Engineer: This site exposes aromatic and aliphatic side chains across β-strands, with acidic loops at the edges. How does a helical, 64-residue minibinder cover that greasy surface without stranding polar groups? The target is a DUF2490 domain-containing protein from Cytophagia.

Target: MKTRILYPFFLILLIISVKDLKSQSVFQTWPTIDVQGDVFDDIEIKFEYRNKYDNTSKESKQGRIDLGFAYKLKKLKIGLYYREIYNLKNDQRVSEFRPHLDITYKLNENMKIRLRNEYRIKELNDDVFRYRLRYSYALKIFENYNPFIQNEIFFSESQFARNRIIFGINIKFNDSPFVLKPSYILESNREVSGENITWFRKNIFVLSLSIKIN

Starting binder: SDSDERPRGFLRFLRRQQSYNEEIARSTSGDSRAARRERAKARVSAALYGILADVVEADLRASQ

Predicted complex (target, then binder):
Amino acid sequence: MKTRILYPFFLILLIISVKDLKSQSVFQTWPTIDVQGDVFDDIEIKFEYRNKYDNTSKESKQGRIDLGFAYKLKKLKIGLYYREIYNLKNDQRVSEFRPHLDITYKLNENMKIRLRNEYRIKELNDDVFRYRLRYSYALKIFENYNPFIQNEIFFSESQFARNRIIFGINIKFNDSPFVLKPSYILESNREVSGENITWFRKNIFVLSLSIKIN
Amino acid sequence: SDSDERPRGFLRFLRRQQSYNEEIARSTSGDSRAARRERAKARVSAALYGILADVVEADLRASQ
């Protein structure tokens, strides 16, 4: 019963994402580095830097830094993170502070679900509450190559605002703390202009380097 | 006992951070945009530290 409910939901999201691919699009590249590790068996810390480069306009649109820690409970991980964001908006740099709480549940060795609750504290606009639900599936058949797929849905102000379909590969190196994580994101964004709702697509290549410390 | 010392130290850290941010929220006065933003940062931070601390505390009590 439970698995049967997930398949129709996933199929609906996939159909919506394909439909949005036919409207309009931009291309972006997101170089990313993260450092993470267990301070103790139950406590993880994480730092991340990401830049969002827009290949269509040939300029950086965003820089961001994440810092936080999580508490691990068998199949559950609860994390508190702070995100500082700097956007380029109309040739001005605009900041946003975005604390968030992550609840991650490991369904099995290949599957997990993450709920992210974000409170967006904007420099020039009203604060916005957003939550996002991410479903992840990873293949762990190969020793050094773990292909993965993810779907993430975003709700902002209680409205469906964004969908991401993500696919990539974790590339591990023997006897090394480094993991290279190339991935591709098909992102559909809801835009409102007066009474009109349109969907705008971003095609995103992410190149992430992850460094594990113990 | 060593297995409990580290989570209890983390719990104390979370509670200190919660209290610190509650104090910032109380002590930041005025209606300027900067003051409202600072209070919002502190209030949300305190709430999040409190939630995580509650989870850690509940876990420690369950292991007794």

Analyst: All structures and outcomes here are computed, with no experiment behind them. We compare each mutant with the parent sequence, meaning the best binder so far.

Engineer: Which way do the swaps R33M, A40N and V56A shift affinity? In binder helix 2, R33 grazes target E123 and L124, A40 grazes I121 and D127, and V56 rests on Y71.

Analyst: Sharply downward, as predicted, with no reliable binding mode. Alanine may leave target Y71 uncovered, but the three effects are inseparable.

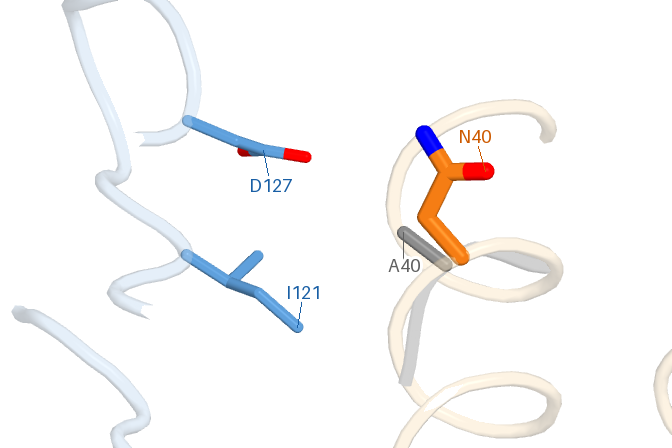
A40N overlaid on the parent's pose near target I121 and D127, with old side chains gray, new ones orange and target residues blue. In every panel, a dashed line is a polar contact in that particular model; the description keeps to bonds found in a majority of the models.

Engineer: Do F10Y and F13W, in helix 1, favour binding? F10 meets target I43, F69 and Y71; F13 meets F69.

Analyst: They disfavour it in the model. W13 keeps target F69, but Y10 loses it, and binder Y49 loses target Y82. More polar or bulkier rings may fit this patch less well.

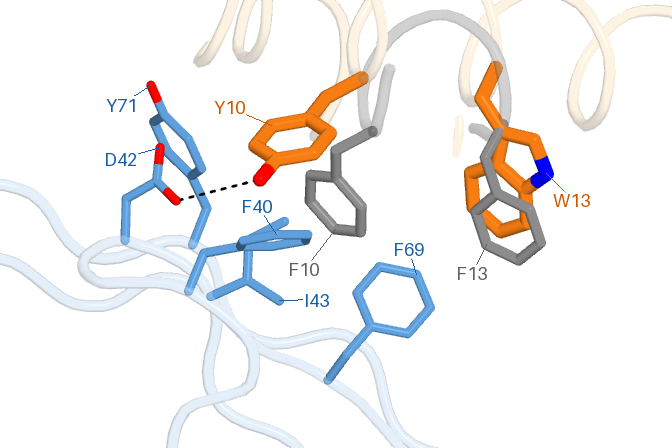
F10Y and F13W beside target I43, F69 and Y71.

Engineer: What is your estimate for R37Q with L48A? R37 hydrogen-bonds to target S95 and lies against I121 and E123; L48 covers L80, P99 and H100.

Analyst: Binding weakens greatly, by this estimate, and no convincing complex forms. Both side chains shorten, probably sacrificing polar reach and hydrophobic burial.

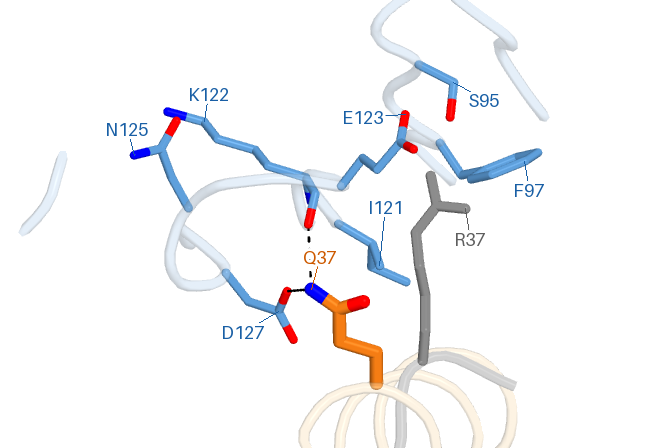
R37Q near target S95, I121 and E123.

Engineer: Is the effect of R6D, F10L and V56I positive, negative or null? R6 leans on target F40, F10 on I43, F69 and Y71, and V56 on Y71.

Analyst: Negative for predicted affinity. The binder relocates: D6 meets target L73, L10 meets L76 and I103, and I56 meets Y105. Losing the F10 ring may help unseat it.

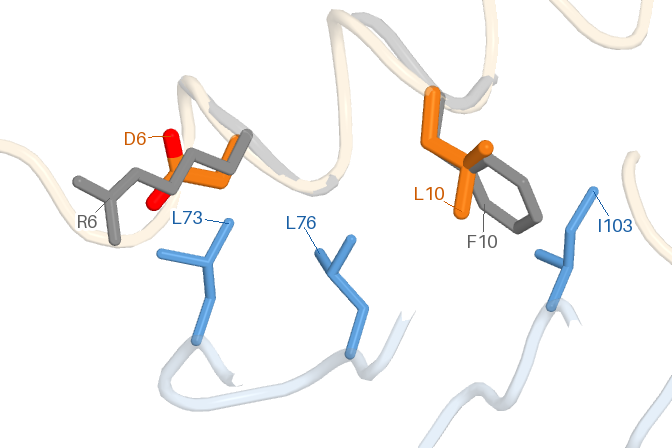
F10L and R6D near target L73, L76 and I103, with the old binder overlaid on the new pose.

Engineer: Would A40F, S45N and L48V tighten or loosen the grip? A40 skims target I121 and D127, S45 hydrogen-bonds to Y82, and L48 covers L80, P99 and H100.

Analyst: Loosen it greatly, the prediction says, leaving no dependable pose. Phenylalanine could crowd position 40, while valine may be too short at 48.

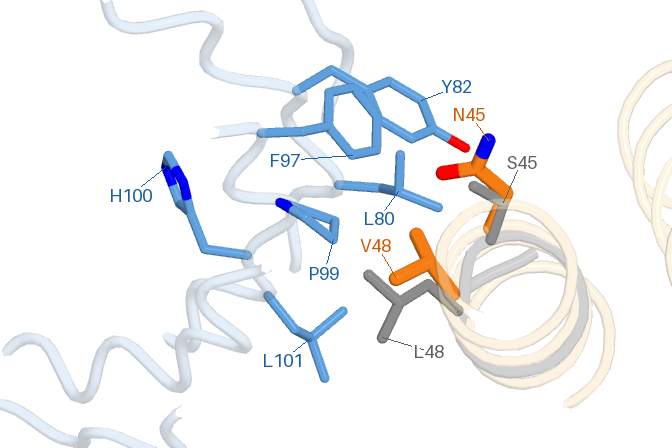
L48V and S45N overlaid on the parent's pose near target L80, Y82 and P99.

Engineer: Would F10Y, R37W and V44R leave binding unaffected? F10 contacts target I43, F69 and Y71; R37 contacts S95, I121 and E123; V44 contacts P99 and Y119.

Analyst: No, predicted binding drops steeply, and placement becomes uncertain. R44 would bring charge into a nonpolar spot, and tryptophan cannot mimic arginine's hydrogen bonding.

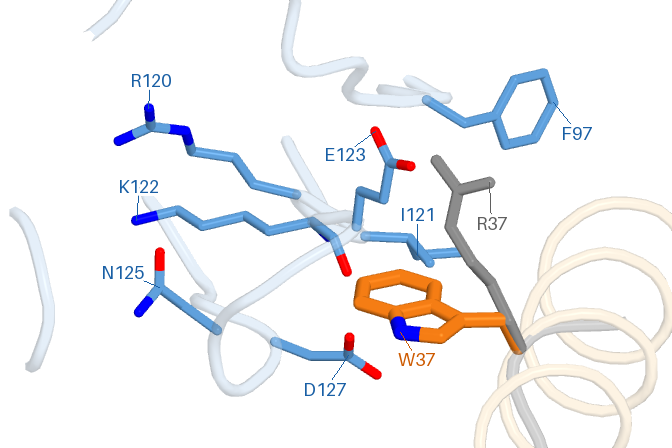
R37W overlaid on the parent's pose near target F97, I121 and E123.

Engineer: Predict the direction for R6K, F10L and V55E. R6 touches target F40, F10 touches I43, F69 and Y71, and V55 touches I78.

Analyst: Far downward in predicted affinity, without a credible pose. A carboxylate against target I78 is plausibly costly, though F10 loses its ring too.

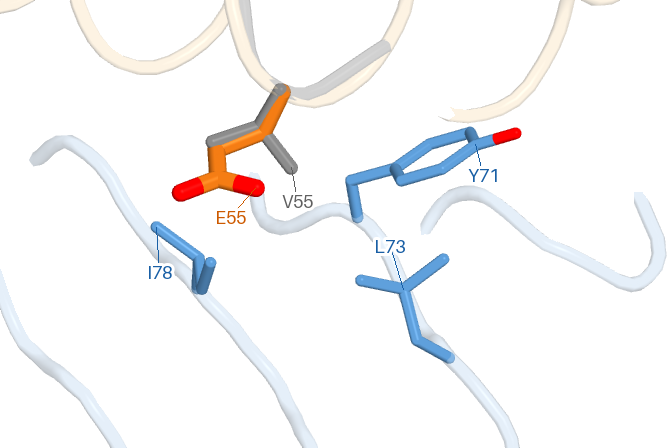
V55E overlaid on the parent's pose near target Y71, L73 and I78.

Engineer: Do P7N and A40T favour or disfavour binding? P7 only brushes target D42 and Y71, and A40 brushes I121 and D127.

Analyst: They favour it in the model, so this mutant becomes the parent sequence. N7 hydrogen-bonds to target D42 and Y71, while T40 nestles against Y119 and I121. Either could supply the gain by turning a near miss into a contact.

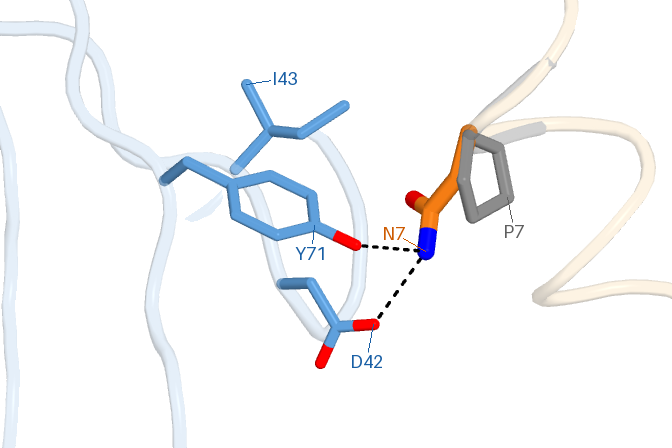
P7N beside target D42, I43 and Y71.

Engineer: What is your estimate for R6Q and N7S? R6 rests on target F40, and N7 bridges D42 and Y71.

Analyst: Binding weakens, by this estimate. The pose changes: Q6 meets target L73 and hydrogen-bonds to the K74 backbone, while S7 bonds to Y105. Serine may be too short for the original bridge.

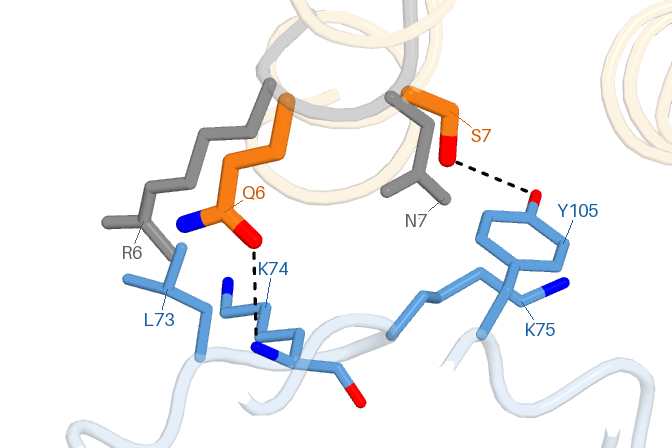
N7S and R6Q near target L73, K74 and Y105, with the old binder overlaid on the new pose.

Engineer: Are S3R and R6N positive, negative or null together? S3 scarcely reaches target D42, and R6 lies on F40.

Analyst: Positive for predicted affinity, and both join the parent sequence. R3 forms a salt bridge with target D42, and N6 retains F40. The charge pairing probably helps, even though binder D59 now sits near that same acid.

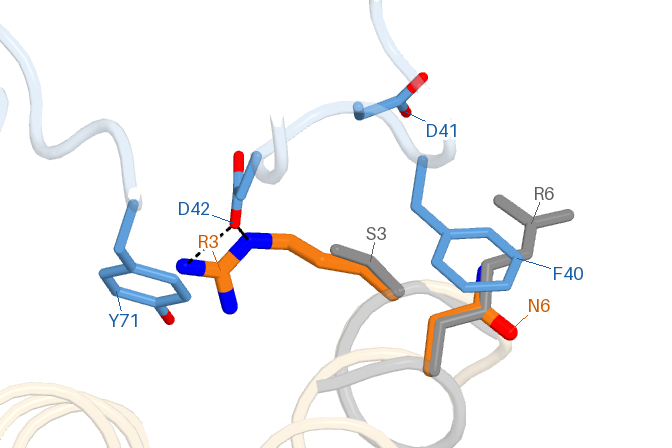
R6N and S3R beside target F40 and D42.

Engineer: Would R37M and V56Y tighten or loosen the grip? R37 bonds to target S95 and flanks I121 and E123; V56 touches Y71.

Analyst: Loosen it severely, as modelled, with no trustworthy arrangement. Methionine lacks arginine's charge and hydrogen-bond donors, and tyrosine may crowd target Y71.

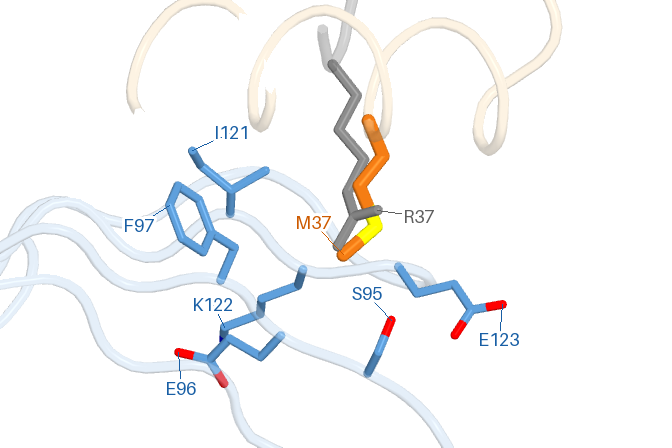
R37M near target S95, I121 and E123.

Engineer: Would R33A, R37A and V55G leave binding unaffected? R33 now bonds to the target's E123 backbone, R37 engages S95, I121 and E123, and V55 covers I78.

Analyst: No, expected binding falls drastically, with no settled pose. The alanines remove side-chain hydrogen bonds, and glycine may both expose target I78 and destabilize helix 2.

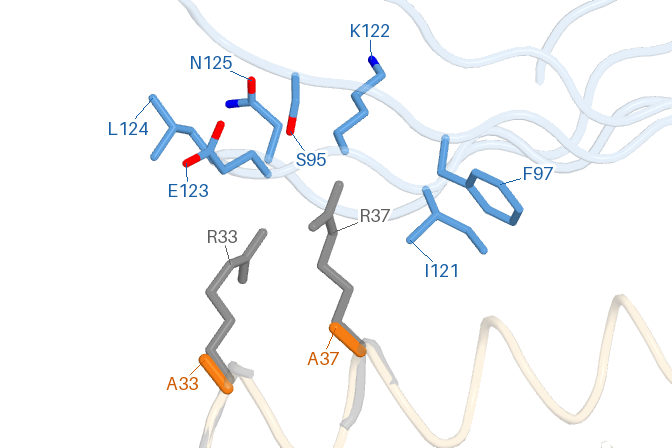
R37A and R33A overlaid on the parent's pose near target S95, I121 and E123.

Engineer: Which way do R3K and L14M shift affinity? R3 pairs with target D42, and L14 touches F69.

Analyst: Neither way; predicted affinity is about the same, and the parent sequence stays. K3 keeps the salt bridge, while M14 makes no consistent contact. This suggests that either cation serves at 3 and that 14 contributes little.

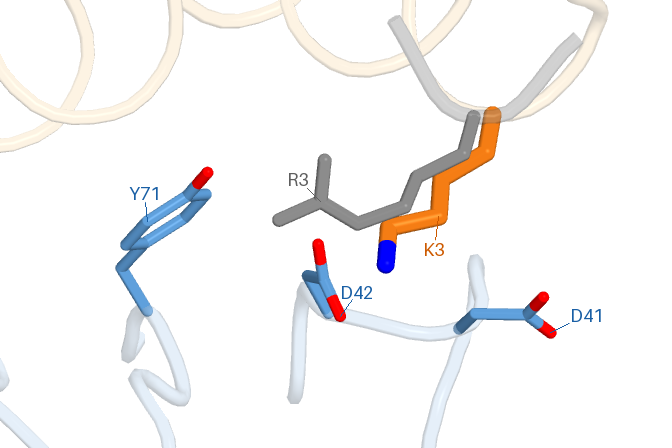
R3K beside target D41, D42 and Y71.

Engineer: Do V44I, L52F and V55A favour binding? V44 meets target P99 and Y119, L52 meets F69 and I78, and V55 meets I78.

Analyst: They disfavour it in the model. F52 spreads across target A70, Y71, I78 and L80 but leaves F69, as do binder L14 and Y49. I44 loses target P99, and A55 hardly reaches I78. The larger ring may disturb neighbouring packing.

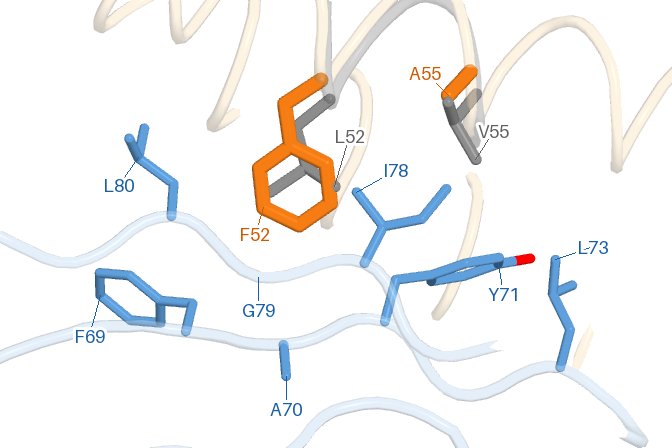
L52F and V55A among target F69, Y71, I78 and L80.

Engineer: What is your estimate for N7I, Y49R and D59S? N7 bridges target D42 and Y71, and Y49 covers F69, L80 and Y82. D59, near target D42, bonds to Y71 and touches L73.

Analyst: Binding weakens greatly, by this estimate. I7 loses the hydrogen bonds, R49 bonds to target Y82 but abandons F69, and binder F10 loses target Y71. S59 keeps its Y71 bond and removes the like-charge pairing, apparently too little compensation.

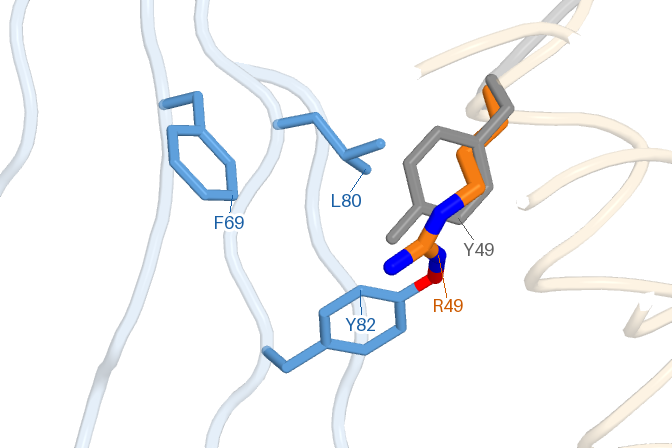
Y49R beside target F69, L80 and Y82.

Engineer: Are R3K, V44A and D59Q positive, negative or null? R3 pairs with target D42, V44 covers P99 and Y119, and D59 bonds to Y71 beside L73.

Analyst: Strongly negative for predicted affinity. K3 keeps the salt bridge, but A44 pulls back from its partners and Q59 loses the hydrogen bond. Target Y71 gains packing from binder V55 and loses it from N7. Since K3 was tolerated earlier, the other swaps are likelier causes.

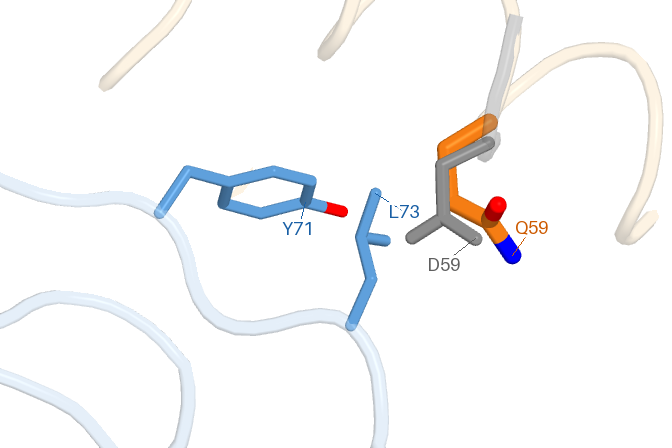
D59Q beside target Y71 and L73.

Engineer: Would S45L, L48M and Y49L tighten or loosen the grip? S45 bonds to target Y82, L48 covers L80, P99 and H100, and Y49 covers F69, L80 and Y82.

Analyst: Tighten it, as predicted, and all three are kept. L45 trades target Y82 for P99, M48 extends to L101, and L49 retains F69 and L80. Binder R37 gains target F97 and backbone bonds to S95 and I121, while binder K41 leaves I121. Flexible nonpolar side chains may seat helix 2 better, though no swap is isolated.

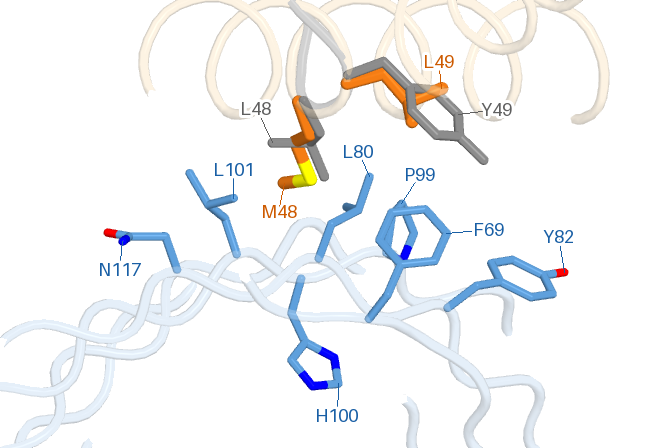
L48M and Y49L among target F69, L80, P99 and L101.

Engineer: Which design is best overall?

Analyst: That mutant, carrying S3R, R6N, P7N, A40T, S45L, L48M and Y49L. It is predicted to bind far better than the start, with a confidently modelled interface.

Final binder: SDRDENNRGFLRFLRRQQSYNEEIARSTSGDSRAARRERTKARVLAAMLGILADVVEADLRASQ

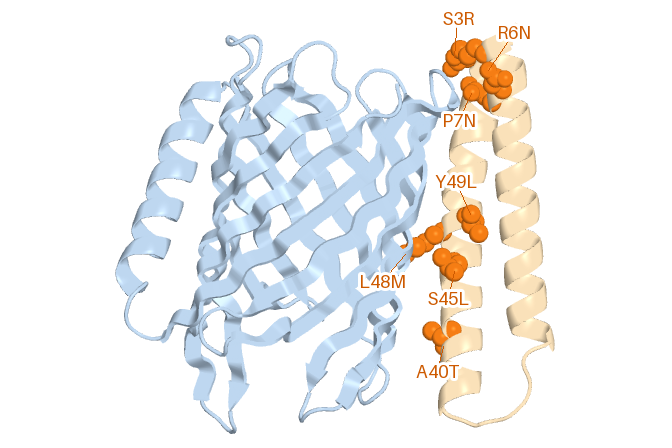
The whole final complex, with the target pale blue, the binder pale orange and side chains changed from the start as orange spheres.

Engineer: What does this target want from a binder?

Analyst: The predictions favour a fitted hydrophobic core with polar anchors at its ends. Binder F10, L49 and L52 cover target F69, while V44, L45 and M48 surround P99. Valines at 55 and 56 meet target I78 and Y71, and a compact threonine at 40 meets Y119 and I121.

At one end, they favour a cation at 3 for target D42, asparagine at 7 bridging D42 and Y71, and a hydrogen-bonding side chain at 59 for Y71. At the other, R37 engages target S95 and the backbone around I121.

Because the swaps come in groups, the warnings are inferences. Every mutant replacing F10 or R37 fares worse in the predictions, as do those putting charge at 44, 49 or 55, shrinking 44, 48 or 55, or adding rings at 40, 52 or 56.